Q: The target is DNA-directed RNA polymerase subunit Rpo6, from Candidatus Bathyarchaeota archaeon.

Target sequence: MASQAIHSDEVDIRIGPPKLTKFEKARIVGARALQISMGAPILIEVPENVKDPIDIALMELEAGVLPITIRRTLPDGTYQDIPLSALIKPKGGER

Starting minibinder: QPYPNELRIPLSLFPSGGSPRRFAKAIARFDLLALEEEDEPDDDDPAAAEPFVYAEDGDTVSFTLAVSVDEKAVVRALRRFLAQ

Folding the sequences together gives this model.
Amino acid sequence: MASQAIHSDEVDIRIGPPKLTKFEKARIVGARALQISMGAPILIEVPENVKDPIDIALMELEAGVLPITIRRTLPDGTYQDIPLSALIKPKGGER
Amino acid sequence: QPYPNELRIPLSLFPSGGSPRRFAKAIARFDLLALEEEDEPDDDDPAAAEPFVYAEDGDTVSFTLAVSVDEKAVVRALRRFLAQ
């Protein structure tokens, strides 16, 4: 399960930086936390002491389990659909 | 230059008792709160006056998000929304 798979984990990101921007992260966490607060199923196992929807959403984001796609669009109408997992640092436990 | 973002969320992620339209409405209110938490909006951008665009496209739902909103403003707005 945890070997790096450089070929399969790398998406050629052509619009924007190869990382999730702080604005994108804030919006994803906000939207997901709202879903959680309204009763959406939680996609990870959450410790009993974690109840804040914002904290849960952050944990889901870091776990890479959110099946959300980000569409980045340039002013000329060019866009790229990027799976969220491609913008999150690969699993490796490294800081 | 910031660029417009869309979150594309599959319908299967939504609870069976919850409508994506309800979540889109809640997200729009949350975006408006986040814009109000900005002390100094970046400018008089007409696109910034539009809180969100909701659309269904097959089995996904799209939400257009304001690109310039500071993450601290988003967190503050979310906290206020959840406290209601």

A: Every structure and binding effect discussed here is predicted, and none is measured.

Q: What does the binder mutation S68R do in the first round?

A: It is computed to be favorable, and the variant becomes the reference for further mutations. Both serine and arginine at this loop position only graze target Phe23, so the contacts do not explain the gain.

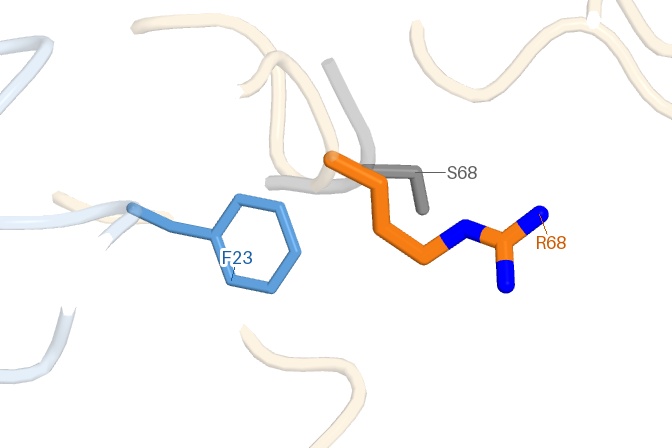
S68R beside target Phe23, with the old side chain gray, the new one orange and the target blue. Throughout, dashed lines are the polar contacts of just the one model drawn; the text goes by what most predictions agree on, which may be fewer bonds.

Q: What about R68K/D70E/R79I/L82M?

A: This is expected to hurt badly, so the reference stays. In the reference, binder Arg79 forms a salt bridge with target Asp52 and rests against Ile54, binder Leu82 meets target Ser37, and the two loop residues make only glancing contact. The variant cannot be placed reliably. Isoleucine cannot form that salt bridge, which is one plausible cost among four changes.

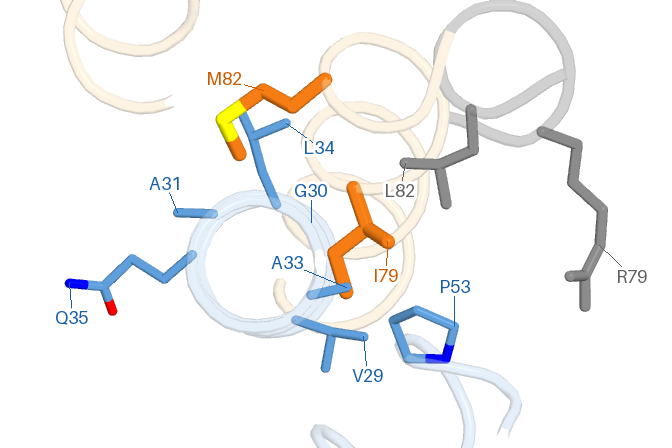
R79I/L82M laid onto the reference's pose, near target Ala33, Leu34 and Pro53.

Q: How does P10V/L65Y/D70A/L82Q fare?

A: It is computed to be strongly unfavorable and is dropped. Binder Pro10, on the first strand, lies against target Pro67, and binder Leu65, in a loop, against target Arg27. Reshaping either could spoil the fit, but without a dependable model of the variant's complex the cause stays open.

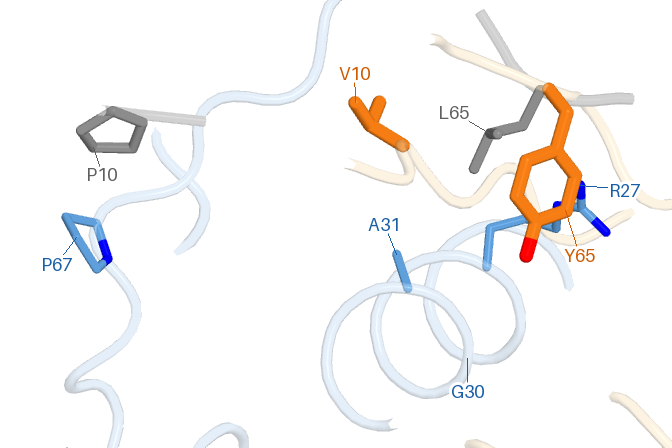
P10V/L65Y laid onto the reference's pose, near target Arg27 and Pro67.

Q: And Y3A/I27T/E71S?

A: That set is expected to hurt and is not kept. Beforehand, binder Tyr3 hydrogen-bonds to and leans on target Arg72, binder Ile27 covers target Ala31 and Leu34, and binder Glu71 touches target Ala26. All three replacements are smaller and may give up packing, though the new binding arrangement is uncertain.

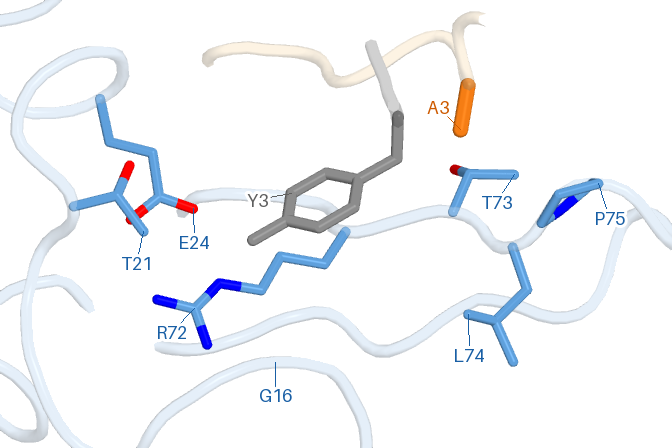
Y3A among target Gly16, Glu24, Arg72 and Leu74.

Q: What happens with I27Y alone?

A: It is computed to be neutral, leaving the reference unchanged. From the binder's first helix, tyrosine reaches target Ala31 and Leu34 just as isoleucine does, so the larger ring appears to add nothing.

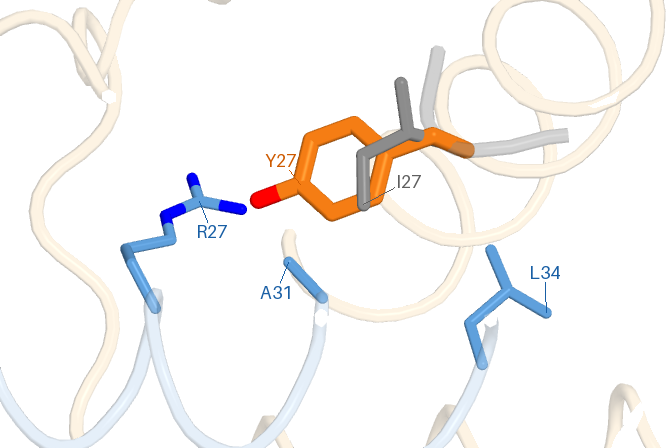
I27Y beside target Arg27, Ala31 and Leu34.

Q: What comes of P4Y/F30L/E50R?

A: This is expected to help and becomes the reference. Binder Tyr4 keeps proline's contact with target Thr73 and shows a backbone hydrogen bond to it, although proline also makes that bond in the starting model. Binder Leu30 meets target Gly30 as phenylalanine does, and binder position 50 has no stable contact either way. Binder Tyr3 also gains target Leu74. Tyrosine generally suits a strand better than proline, but this round does not isolate it.

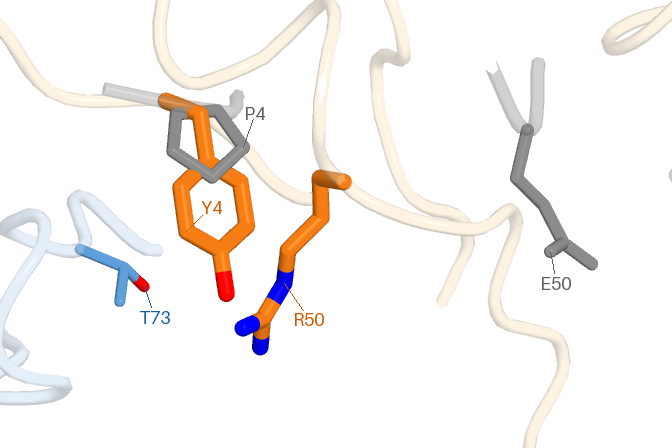
P4Y/E50R with target Thr73.

Q: How about L13M/I27N/D43P/L82F?

A: The combination is computed to be favorable and is carried forward. Binder Met13 keeps target Pro67, trades Leu43 for Arg32 and Ile68, and adds a backbone hydrogen bond to Gln35. Binder Asn27 exchanges nonpolar packing for a hydrogen bond to target Arg27, while binder Leu30 picks up target Leu34. Binder Phe82 settles against target Ser37 and Pro53, which leucine only brushes in the previous reference. Binder position 43 stays off the interface. Longer reach and a polar partner for the arginine may outweigh the packing lost by binder Glu71 and Arg79.

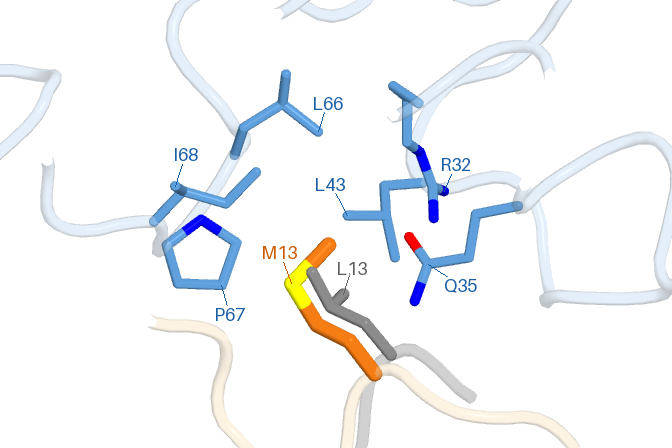
L13M among target Arg32, Gln35, Leu43, Pro67 and Ile68.

Q: What does L78T do?

A: It is expected to hurt, so leucine stays. Both side chains reach target Ile54 from the binder's second helix, but threonine is shorter and polar, and probably covers that hydrophobic spot less well. A new contact between binder Ile9 and target Ile68 does not compensate.

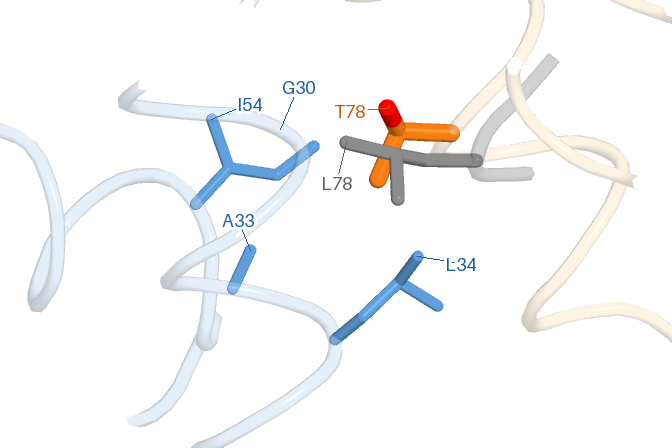
L78T near target Gly30, Ala33, Leu34 and Ile54.

Q: And E6D/R8Q/P10M, all on the first strand?

A: These are computed to be very unfavorable and are discarded. In the reference, binder Glu6 and Arg8 pair their backbones with target Arg71 and Thr69, and binder Pro10 meets target Pro67. The variant has no trustworthy placement, even though it removes a positive charge near target Arg71. Aspartate is a poor strand former and methionine lacks proline's rigidity, so the pairing may suffer.

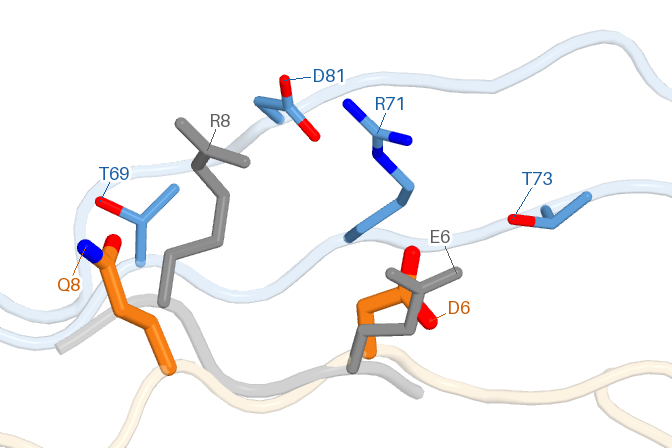
E6D/R8Q with target Thr69, Arg71, Thr73 and Asp81.

Q: What is the result for E6A/D31L/V69F?

A: It is expected to hurt greatly, and the reference holds. Alanine shortens the side chain that lies along target Arg71, and leucine cannot replace the salt bridge from binder Asp31 to target Arg27. Binder Val69 only skims target Phe23 and Ala26. Either loss could matter, but the variant's contacts cannot be modelled with confidence.

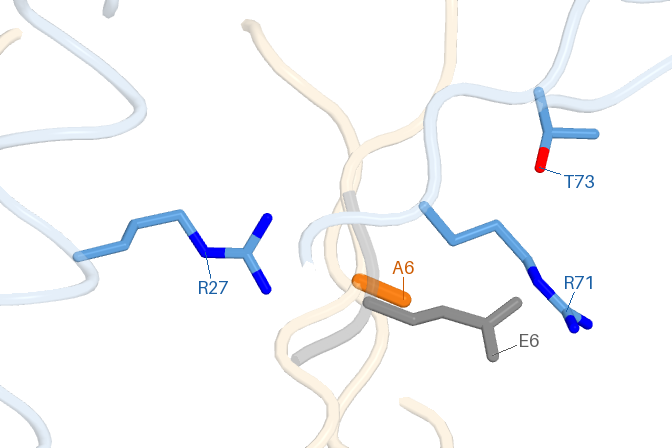
E6A with target Arg27, Arg71 and Thr73.

Q: Where does I9V/P10Q/N27R/L30Q lead?

A: It is computed to be strongly unfavorable and is set aside, with no reliable complex to inspect. N27R puts a positive charge where the binder hydrogen-bonds to target Arg27. L30Q and P10Q bring polar groups to sites facing target Gly30, Leu34 and Pro67, while binder Ile9 is only marginally in contact. Repulsion and poorer packing are reasonable guesses.

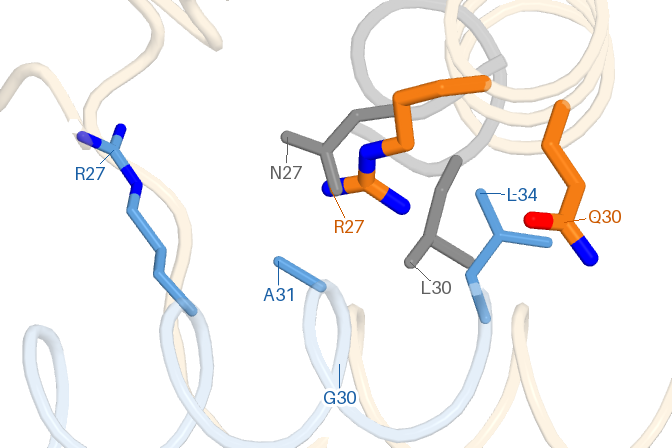
N27R/L30Q beside target Arg27, Gly30, Ala31 and Leu34.

Q: How does Y3F/R68S/V69N compare?

A: It is expected to hurt substantially and is not adopted. Without its hydroxyl, binder residue 3 loses the hydrogen bond to target Glu24, and its contact with target Leu74 goes too. Binder Ser68 swaps packing against target Phe23 for a backbone hydrogen bond to target Arg27, and binder Asn69 remains peripheral. Binder Leu7, Leu30 and Leu78 also lose hydrophobic contacts while binder Phe14 and Glu71 gain others, suggesting a wider shift in fit.

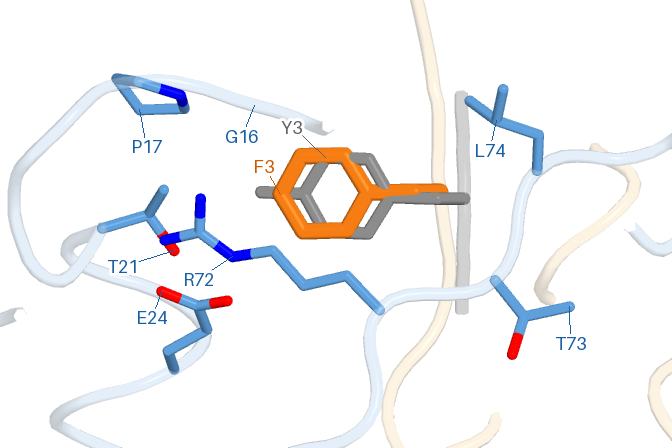
Y3F among target Gly16, Pro17, Glu24, Arg72 and Leu74.

Q: What about Y4P/V69P/F82L?

A: This round is computed to be highly unfavorable, so the reference remains. Binder Pro4 retains the backbone bond to target Thr73 but not tyrosine's packing, binder Leu82 keeps target Pro53 but loses Ser37, and binder Pro69 just brushes target Phe23. Hydrogen bonds from binder Asn5 to target Glu24 and from binder Met13 to target Gln35 also vanish. Several small losses may add up.

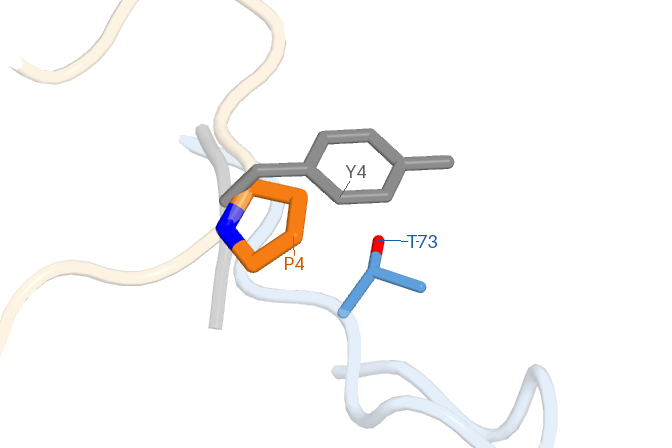
Y4P beside target Thr73.

Q: And D45A/A66G/V69F?

A: These loop mutations are expected to help and enter the reference. Binder Ala45 rests on target Phe23, where aspartate has no stable contact. Binder Asp42 now touches that ring too and forms a salt bridge with target Lys22. Binder positions 66 and 69 stay marginal, binder Leu7 moves from target Ile28 to Ile68, and binder Leu30 loses target Leu34. The newly engaged loop may explain the gain. V69F also appears with E6A/D31L, so it occurs in both a gain and a loss.

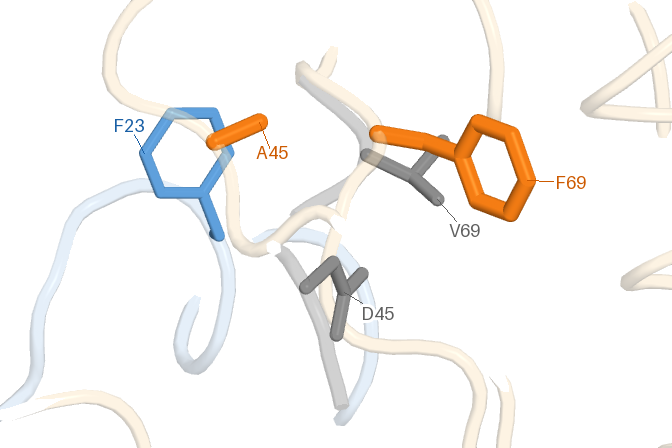
D45A/V69F with target Phe23.

Q: What does V61L change?

A: It is expected to make no real difference and is not retained. Neither side chain, on the binder's third strand, makes lasting contact with the target.

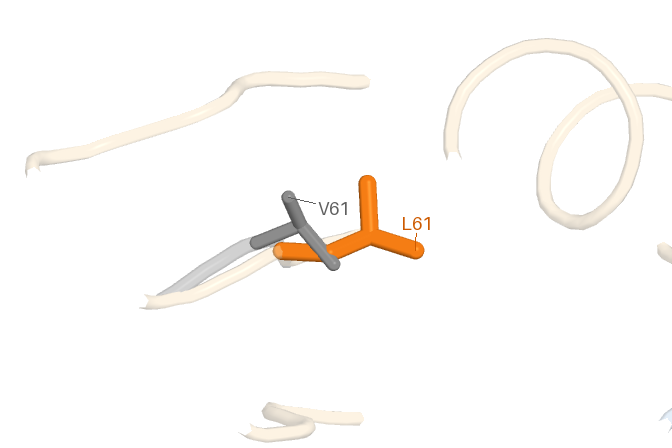
V61L, with no target residue close enough to be drawn.

Q: What about E6Q?

A: It is computed to be neutral, and the reference keeps glutamate. Glutamine preserves both the backbone pairing and the packing with target Arg71, which suggests that a negative charge is dispensable here.

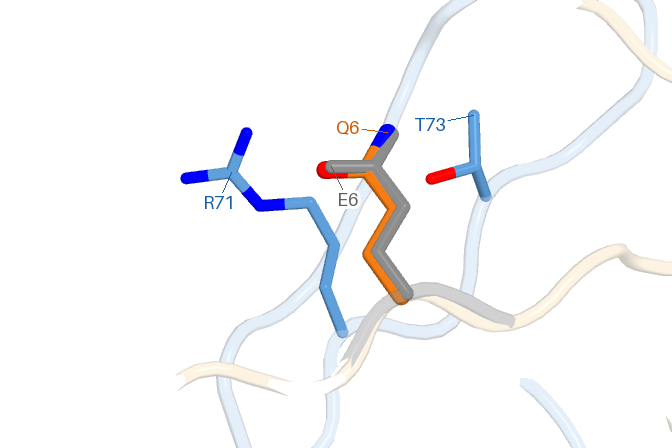
E6Q beside target Arg71 and Thr73.

Q: How does N5Y/E6Y/R50S/F69W turn out?

A: It is computed to be unfavorable and is left behind. Binder Tyr5 adds contact with target Ile70 but loses asparagine's hydrogen bond to target Glu24. Binder Tyr6 keeps the pairing with target Arg71 and reaches Thr73, binder Ser50 loses a faint contact, and binder Trp69 remains peripheral. The extra packing may not repay the lost hydrogen bond, though no mutation is isolated.

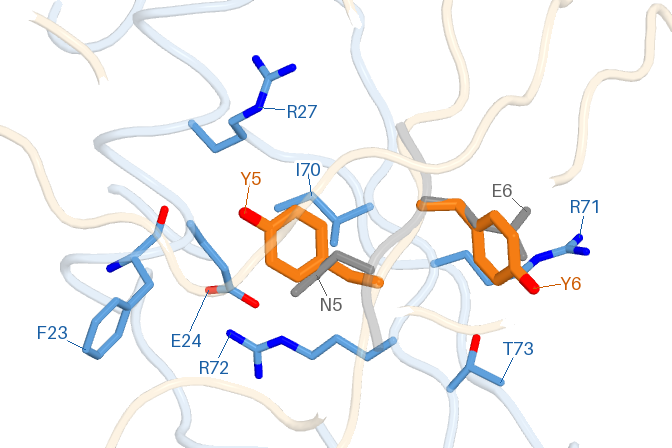
N5Y/E6Y near target Glu24, Ile70, Arg71 and Thr73.

Q: Which design is best overall?

A: It is the reference reached with D45A/A66G/V69F, which also carries S68R, P4Y/F30L/E50R and L13M/I27N/D43P/L82F. It is computed to be far more favorable than the start, with a confidently modelled interface.

Final sequence: QPYYNELRIPLSMFPSGGSPRRFAKANARLDLLALEEEDEPDPDAPAAARPFVYAEDGDTVSFTLGVRFDEKAVVRALRRFFAQ

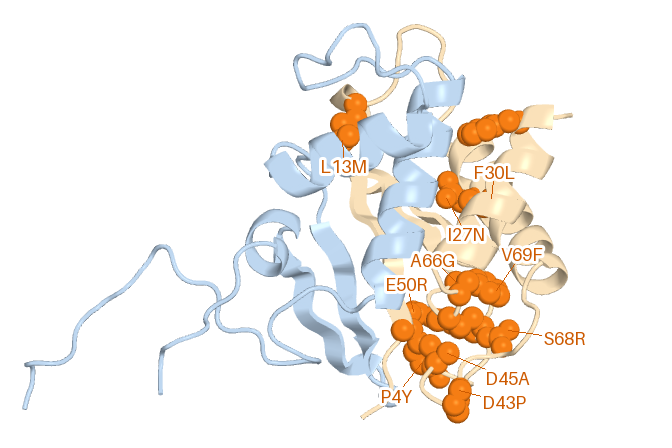
The whole final complex, with the target pale blue, the binder pale orange and side chains that differ from the start as orange spheres.

Q: What does this target want from a binder?

A: The predictions favor a strand whose positions 4, 6 and 8 pair with the backbone of target Thr73, Arg71 and Thr69. Glutamate and glutamine serve equally at binder position 6. At one end, binder Tyr3 and Asn5 offer hydrogen bonds to target Glu24, and at the other, binder Pro10 and Met13 give nonpolar cover to target Pro67.

Against the target's helices, the models favor substantial hydrophobic side chains: binder Phe23 and Phe81 on target Leu34, and binder Leu78 and Phe82 around target Ile54. A small binder Ala45 fits against target Phe23. Positive charges get polar or opposite partners, with binder Asn27 and Asp31 at target Arg27 and binder Asp42 at target Lys22, while binder Arg79 answers the acidic target Asp52.

The clearest thing to avoid is a small polar residue such as threonine at binder position 78. The predictions also disfavor sets that replace binder Tyr3 or Pro10, remove the salt bridges of binder Asp31 or Arg79, or face target Arg27 with another arginine, though each of those lessons rests on combined mutations.